Designing a nanobody against a Vibrionaceae integron cassette protein

Target, an integron cassette protein from Vibrionaceae: MAKHKKYDMLLAKADNMDLVILLKYQSNYTWSKSPNAYPPNNDYTIGFLCLPKHEEACLGALNGTKIQIREGEGDWVEVELDSKWKKTEWYMSEHFDSRTVN

Starting nanobody, numbered sequentially along the chain: EVQLVESGGGLVQPGGSLRLSCAASGRTFSDYIMAWFRQAPGQEREFVAGINGDGSIKLYADSVRGRFTNSRDNSKNTLYLQMNSLRAEDTAVYYCAADSDEDGPIGLKPRDYTYWGQGTLVTVSS

Structure prediction before any mutation:
């Protein structure tokens, strides 16, 4: 039985329909926001999900912009983010704030 | 149980470099979030750098941004901190910390970490 190409993202989106879908086509160099309701079932795109509040920072980081995060009222820290999506990270949590720098 | 042992501290002149290592033993290293904290005399421990299990997320305090690089080698159960362009204010005892929080992001506070090393002293002085 073949699983959906983005199975873990599909499950996360079904559990929270407010999640933003970011995509990069294998033939392109730039990430962009997807208008789709669900992660696409294909292997010619790479997906990344985040809460709406983290859309700008995640899109920026994936496209090479420096970003920062903080937890609660704590100090801002610089983040190095690669394109490997994980459901347990800061961009899936309301307890963090994020911003682009420069 | 995880045991952490830091090494690589020492005396260095301003502008110099040091590389700290933290050897981990015990359970599977790749399941752990890891961080470096430091403590200068009369100060509380402060976050320096953090890294998640597979290294896909790295965090740096603003005071060390661009000068320090953390990394991990899960095949050697070792966490590294490369410290470049060292300044007198980097003088501190540096601690390696670890936690096995499967569902959490990298912690920024000492209380987020269960396991701690004994520390290694870094002195930056002319």
């Amino acid at each position: 039985m073949a699983k959906h190409k983005k199975y873990d993202m599909l499950l996360a989106k079904a559990d929270n329909m407010d999640l933003v879908i970011l995509l990069k086509y294998q033939s392109n160099y730039t990430w962009s926001k997807s208008p789709n309701a669900y992660p696409p079932n294909n292997d010619y795109t790479i997906g990344f999900l985040c809460l709406p509040k983290h859309e700008e920072a995640c899109l920026g980081a994936l496209n090479g912009t420096k970003i920062q995060i903080r937890e609660g009222e704590g100090d801002w820290v610089e983040v190095e983010l690669d394109s490997k999506w994980k459901k347990t990270e800061w961009y899936m949590s309301e307890h963090f704030d994020s911003r682009t720098v420069n | 149980e995880v045991q952490l042992v830091e090494s690589g501290g020492g005396l260095v002149q301003p502008g110099g470099s040091l590389r700290l290592s933290c050897a981990a033993s015990g359970r599977t290293f790749s399941d752990y979030i890891m961080a470096w904290f430091r403590q200068a005399p009369g100060q509380e421990r402060e976050f320096v750098a953090g890294i998640n299990g597979d290294g896909s997320i790295k965090l740096y305090a603003d005071s060390v941004r661009g000068r320090f690089t953390n990394s991990r080698d899960n095949s050697k159960n070792t966490l590294y901190l490369q410290m470049n362009s060292l300044r007198a204010e980097d003088t501190a005892v540096y601690y390696c910390a670890a936690d096995s929080d499967e569902d959490g992001p990298i912690g920024l506070k000492p209380r987020d970490y269960t396991y701690w090393g004994q520390g290694t002293l870094v002195t930056v002085s002319s």

All structures and outcomes here are computed predictions, and real binding may differ.

Trial 1. What do N52K in the binder's CDR2 loop and G104S in its CDR3 loop do? Result: Predicted affinity is about the same, so the starting design remains the running best. Binder Asn52 hydrogen-bonds to target Glu89. Lysine makes this a salt bridge but sits near target Lys86, so attraction and repulsion may cancel. Binder Ser104, like the glycine before it, only grazes the target.

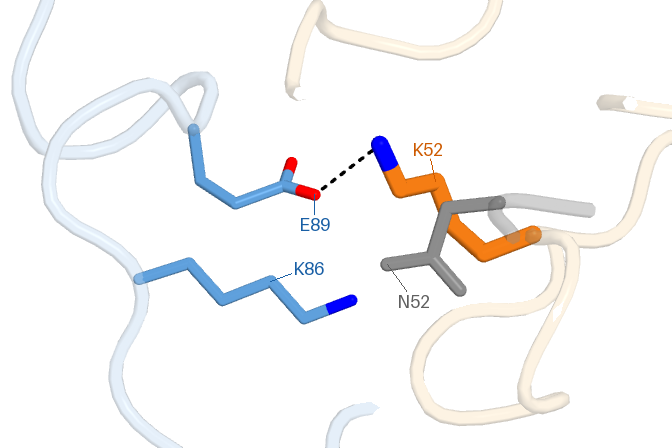
N52K beside target Lys86 and Glu89, with the old side chain gray, the new one orange and target residues blue. Here and below, any dashes link polar atoms that lie close in one sampled model; the text counts only contacts that most of the models share.

Trial 2. What follows from D54S in CDR2? Result: Predicted affinity is far lower, and the change is dropped. Binder Asp54 forms salt bridges with target Lys84 and Lys86, both in a loop. With serine the binder cannot be placed reliably, which suggests that this lysine pair needs a negative partner.

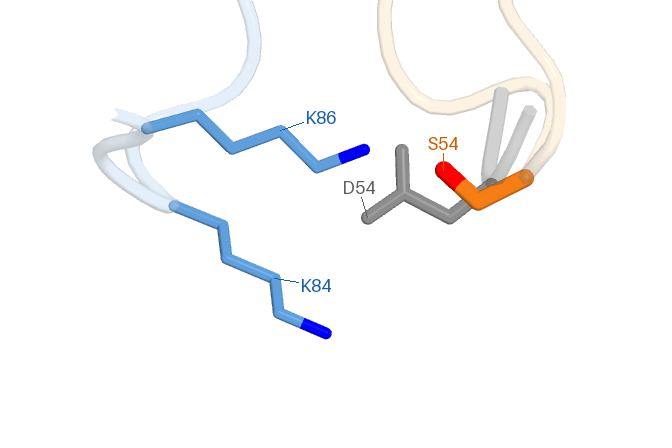
D54S with target Lys84 and Lys86.

Trial 3. How does D99N in CDR3 fare? Result: Predicted affinity is higher, making this the running best. Neither residue holds a steady contact with the target, so the contacts do not explain the gain.

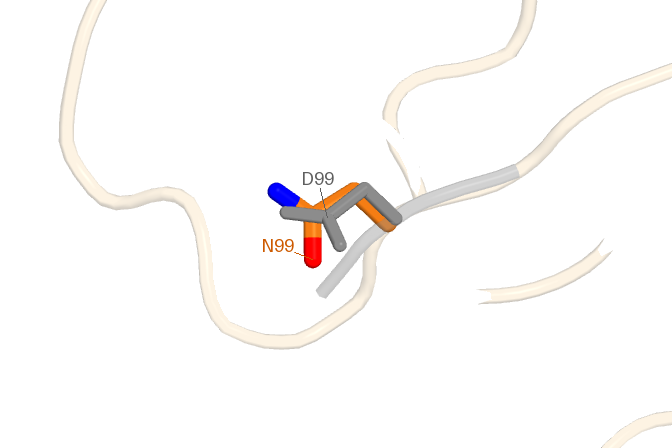
D99N, with no target residue near enough to draw.

Trial 4. What happens with G55S/I57T/E102P, spanning CDR2 and CDR3? Result: All three are kept, with far higher predicted affinity. Binder Ile57 rested against target Leu81 and Glu89. Threonine stays against Glu89 and adds a hydrogen bond, plausibly suiting the carboxylate better. Binder Ser55 now brushes target Asp82, while position 102 remains out of contact. No single change can be credited.

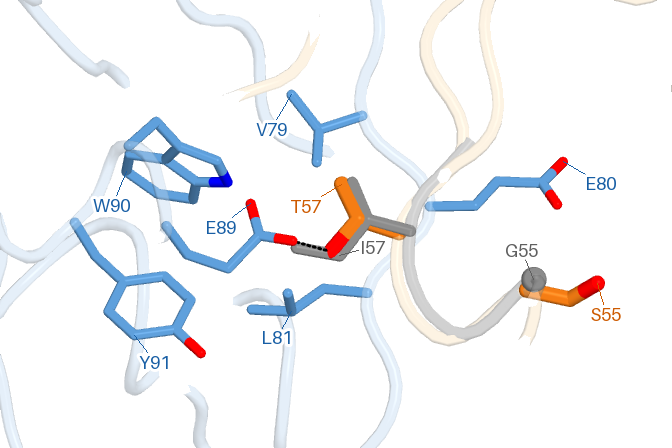
I57T and G55S, with target residues including Leu81 and Glu89.

Trial 5. What is the effect of N52Q/K58Y/P102H? Result: Predicted affinity is much lower, and the running best stands. Binder Asn52 had bonded to target Glu89, and binder Lys58 had paired its backbone with target Glu80. The variant has no dependable placement; larger side chains may disturb this stretch, but the cause is unresolved.

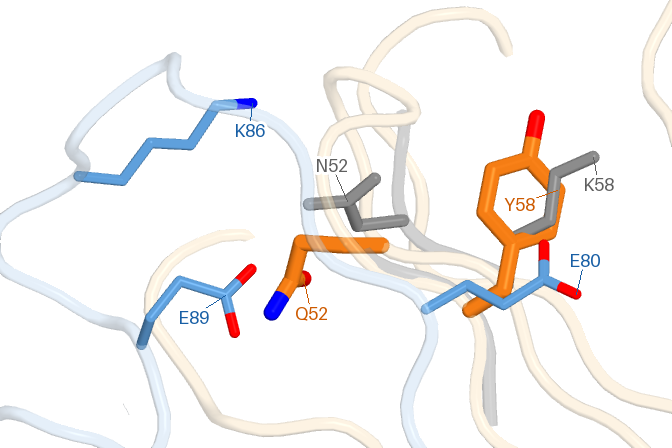
N52Q and K58Y laid onto the earlier pose, with target Glu80, Lys86 and Glu89.

Trial 6. What comes of S56T/K58S/L59V, all in CDR2? Result: The set is discarded, its predicted affinity far lower. Binder Ser56 and Lys58 had made backbone hydrogen bonds with target Asp82 and Glu80, while binder Leu59 lay against target Ile69, Val77 and Val79. Valine may be too short for that hydrophobic patch, though the variant's position is too uncertain to tell.

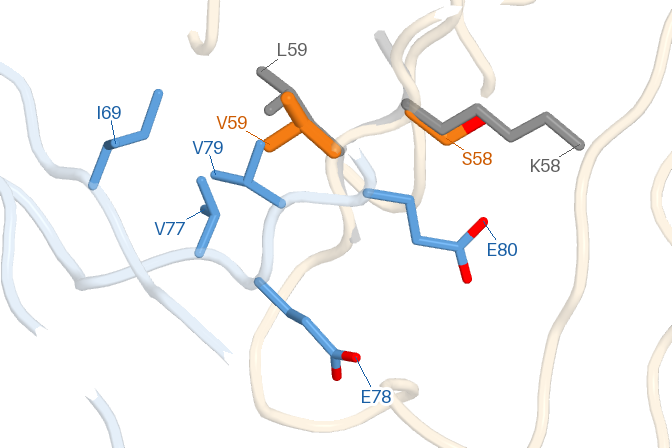
L59V and K58S laid onto the earlier pose, with target Ile69 and Val77 through Glu80.

Trial 7. Does T114D in CDR3 matter? Result: Predicted affinity is essentially unchanged, and threonine stays. Neither side chain engages the target, so the added charge has no evident partner. Elsewhere, binder Pro105 loses contact with target Glu89.

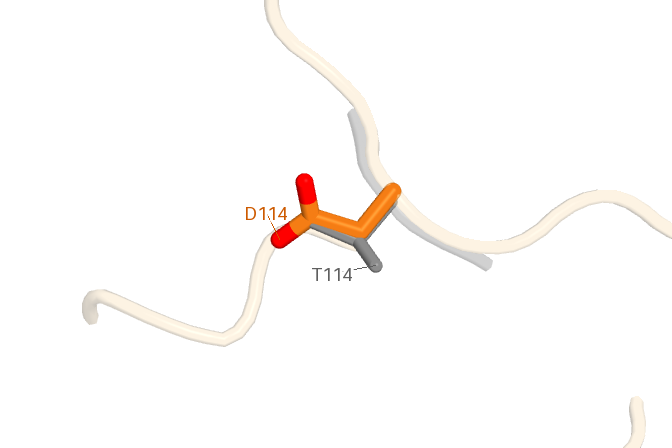
T114D, with no target residue in drawing range.

Trial 8. What about M34L in CDR1? Result: The running best stays, as predicted affinity is similar. One hydrophobic residue replaces another without steady target contact. Binder Pro105 again parts from target Glu89, apparently at little cost.

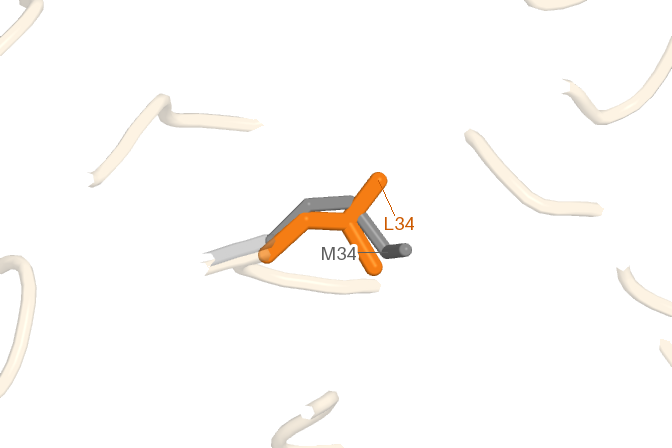
M34L, with no target residue close enough to show.

Trial 9. How does S55N in CDR2 compare? Result: Predicted affinity is lower, so serine is retained. Both residues only skim target Asp82, leaving the decline unexplained by contacts.

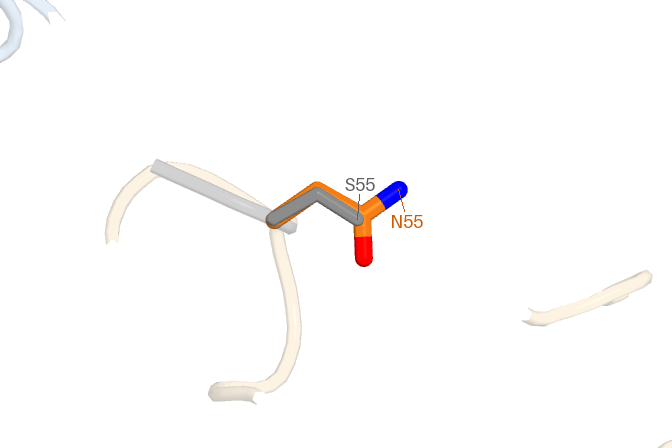
S55N, with no target residue near enough to draw.

Trial 10. What does T57P/K58S/G104K do? Result: Predicted affinity is far lower, and none is kept. The binder finds no reliable position. Proline lacks the hydroxyl that binder Thr57 offers target Glu89, and might distort the neighboring backbone pairing with target Glu80. The other changes, including lysine where binder Gly104 grazed target Thr88, could also contribute.

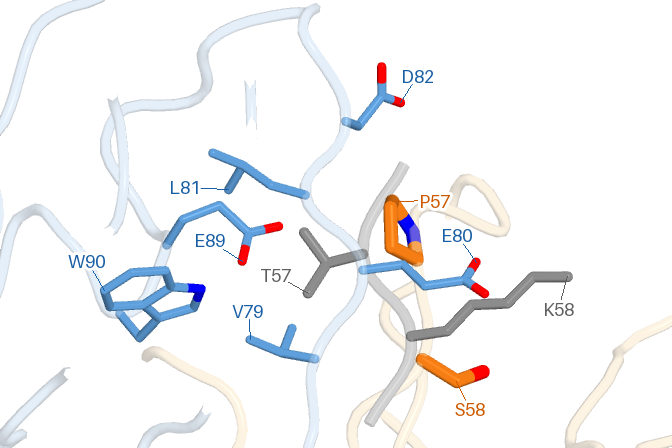
T57P and K58S, with target residues including Glu80, Leu81 and Glu89.

Trial 11. How does the design respond to L108R in CDR3? Result: Leucine stays, because predicted affinity is much lower with arginine. Binder Leu108 had leaned on target Val77, and the variant cannot be placed with confidence. A long, charged side chain probably suits this nonpolar spot poorly.

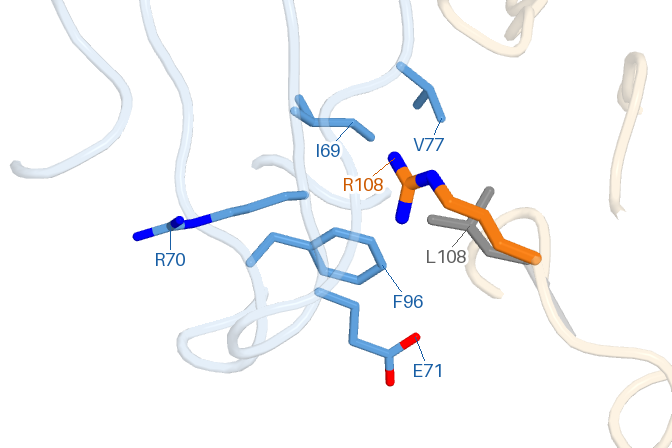
L108R laid onto the earlier pose, with target Ile69, Arg70, Glu71, Val77 and Phe96.

Trial 12. What follows from K58Q/D103G? Result: Predicted affinity is far lower, and both are dropped. Binder Lys58 had paired with the backbone of target Glu80, and binder Asp103 lightly touched target Thr88. No trustworthy pose emerges. Glutamine can make the same backbone bonds, so lost positive charge or a looser CDR3 may be responsible.

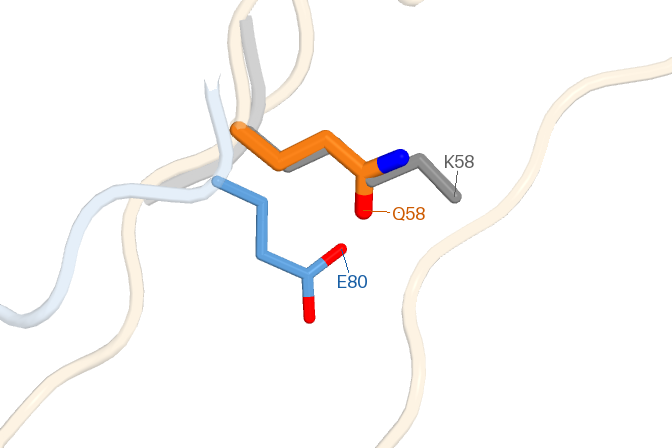
K58Q laid onto the earlier pose, with target Glu80.

Trial 13. What happens with K58R/L59H/P102V? Result: The running best holds against a variant of far lower predicted affinity. Binder Arg58 preserves the backbone bond to target Glu80, and position 102 stays out of contact. Binder His59 keeps target Ile69 and Val79 but loses Val77, perhaps being too polar for this patch. New contacts from binder Leu108 to target Arg70 and Glu71 apparently do not compensate.

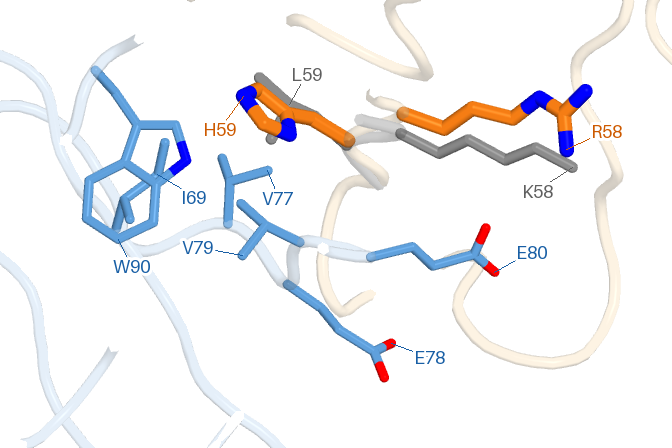
L59H and K58R, with target residues including Ile69, Val77, Val79 and Glu80.

Trial 14. How does N52D/T57I/L59F in CDR2 fare? Result: Predicted affinity is much lower, and the set is dropped. Binder Asp52 gains a salt bridge to target Lys86 but faces the like charge of Glu89, and positions 52 and 57 both lose their hydrogen bonds to that glutamate. Binder Phe59 trades target Val77 for Trp90. Either disturbance could account for the drop.

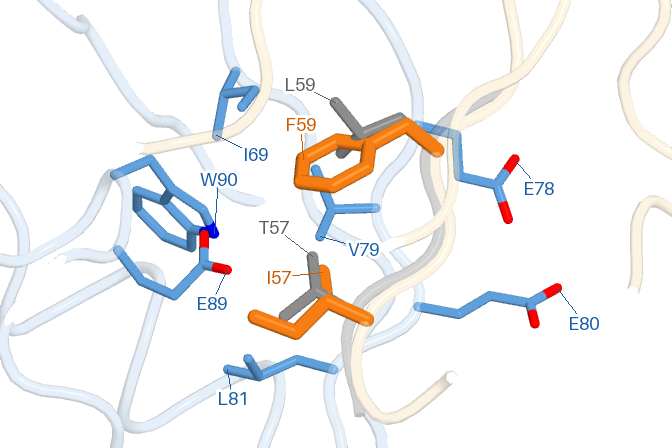
L59F and T57I, with target residues including Ile69, Val79, Leu81, Glu89 and Trp90.

Trial 15. What is the effect of D31T/P102E, in CDR1 and CDR3? Result: With higher predicted affinity, this becomes the running best. Neither position touches the target steadily before or after, so contacts offer no explanation. Binder Glu102 is the starting residue, suggesting that proline was not essential to the gain in trial 4.

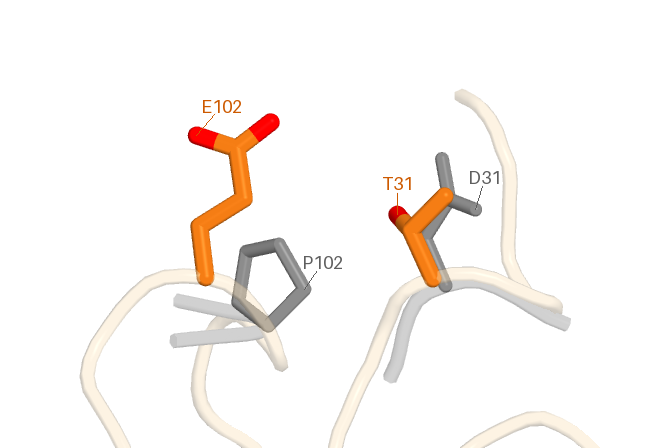
P102E and D31T, with no target residue in drawing range.

Trial 16. What comes of G53E/S56G/D101K? Result: Predicted affinity is higher, and all three are carried forward. Binder Glu53 forms a salt bridge with target Lys86, which glycine hardly reached. Binder Asp101 had bridged to that lysine, whereas Lys101 only brushes target Thr88, so the pairing moves from CDR3 to CDR2. Binder Gly56 keeps the backbone bond to target Asp82, and binder Leu108 gains contact with target Glu71 and Phe96. The contributions cannot be separated.

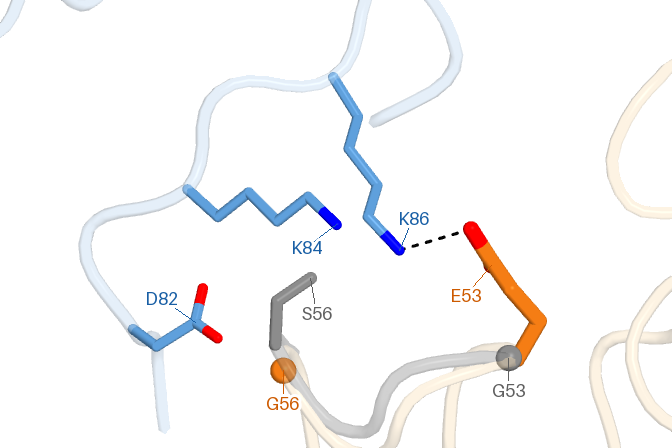
S56G and G53E with target Asp82, Lys84 and Lys86.

Trial 17. Does L108I make a difference? Result: Predicted affinity is about level, and leucine remains. Isoleucine keeps the contacts with target Arg70, Glu71 and Val77, including a backbone hydrogen bond to Glu71, but loses Phe96. This site seems to accept either aliphatic shape.

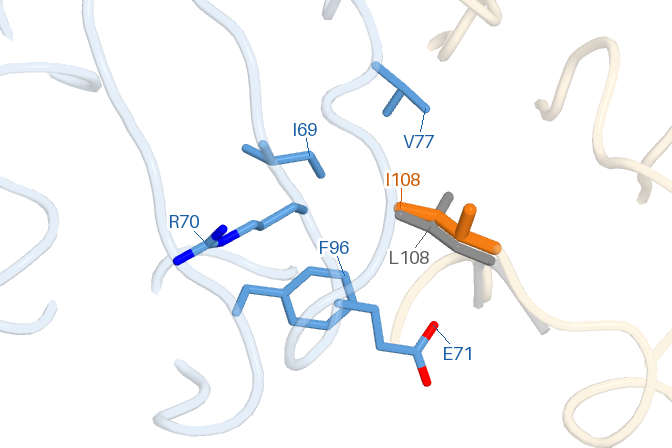
L108I with target Ile69, Arg70, Glu71, Val77 and Phe96.

Trial 18. What does D54N/G104F/P105R do? Result: None is adopted, since predicted affinity is far lower. Neutral binder Asn54 loses the salt bridges to target Lys84 and Lys86, consistent with the need for charge inferred in trial 2. Binder Arg105 keeps proline's contacts with target Glu89 and Phe96 but loses Trp90, which may add to the cost. Binder Phe104 finds no steady partner.

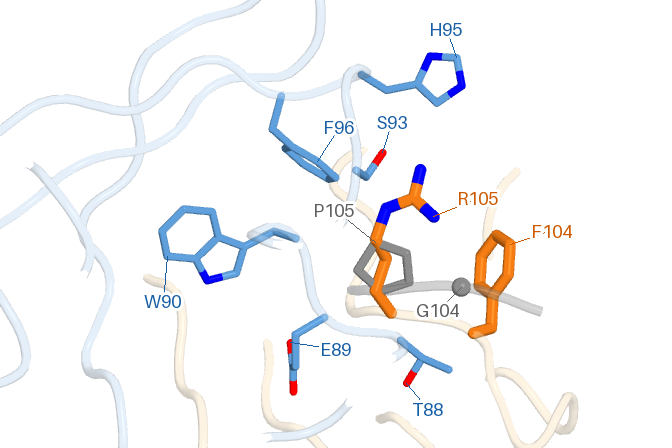
P105R and G104F, with target residues including Thr88, Glu89, Trp90 and Phe96.

Trial 19. How does E53K/T57Q in CDR2 compare? Result: Predicted affinity is much lower, and the running best stands. Reversing the charge at binder position 53 removes the salt bridge to target Lys86. Binder Gln57 touches target Glu89 but loses the hydrogen bond and the contact with Leu81. Neighboring links to target Lys84, Asp82 and Val77 also vanish, suggesting that CDR2 loosens more widely.

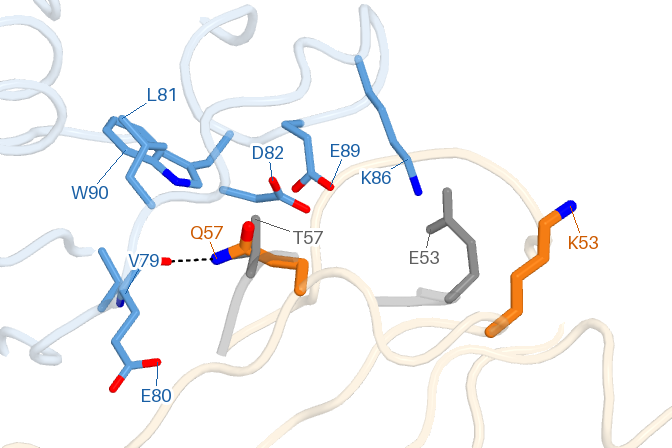
T57Q and E53K, with target residues including Leu81, Asp82, Lys86 and Glu89.

The best design overall comes from trial 16. It carries D31T/G53E/G55S/S56G/I57T/D99N/D101K and has a confidently modelled interface, with far higher predicted affinity than the start.

Final sequence: EVQLVESGGGLVQPGGSLRLSCAASGRTFSTYIMAWFRQAPGQEREFVAGINEDSGTKLYADSVRGRFTNSRDNSKNTLYLQMNSLRAEDTAVYYCAANSKEDGPIGLKPRDYTYWGQGTLVTVSS

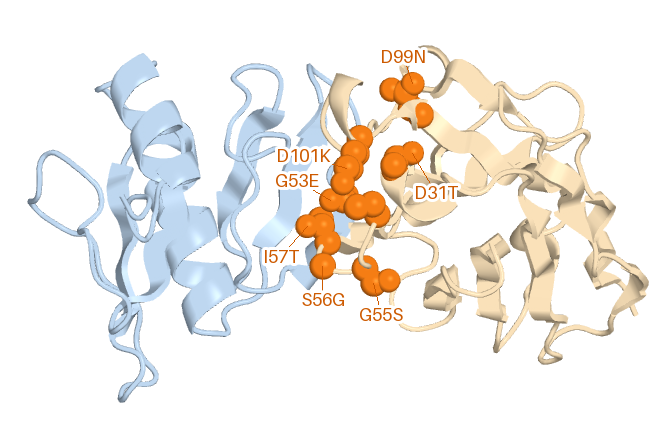
The final complex, with the target pale blue, the binder pale orange and side chains that differ from the start as orange spheres.

The predictions favor a binder whose CDR2 runs along the target's strand, with the backbones of binder positions 56, 58 and 60 bonded to target Asp82, Glu80 and Glu78. They favor acidic side chains facing target Lys84 and Lys86, most clearly binder Asp54 and probably Glu53. Target Glu89 appears well served by compact, neutral hydrogen-bond donors, binder Asn52 and Thr57.

Nonpolar contacts complete the modelled interface: leucine at binder position 59 for target Ile69, Val77 and Val79, proline at 105 for target Trp90 and Phe96, and leucine or isoleucine at 108 for target Val77.

The predictions argue against removing the charge at binder position 54, or placing arginine at 108 or asparagine at 55. They also favor keeping binder Lys58 and Leu59, since every variant replacing either has far lower predicted affinity, although neither is ever changed alone.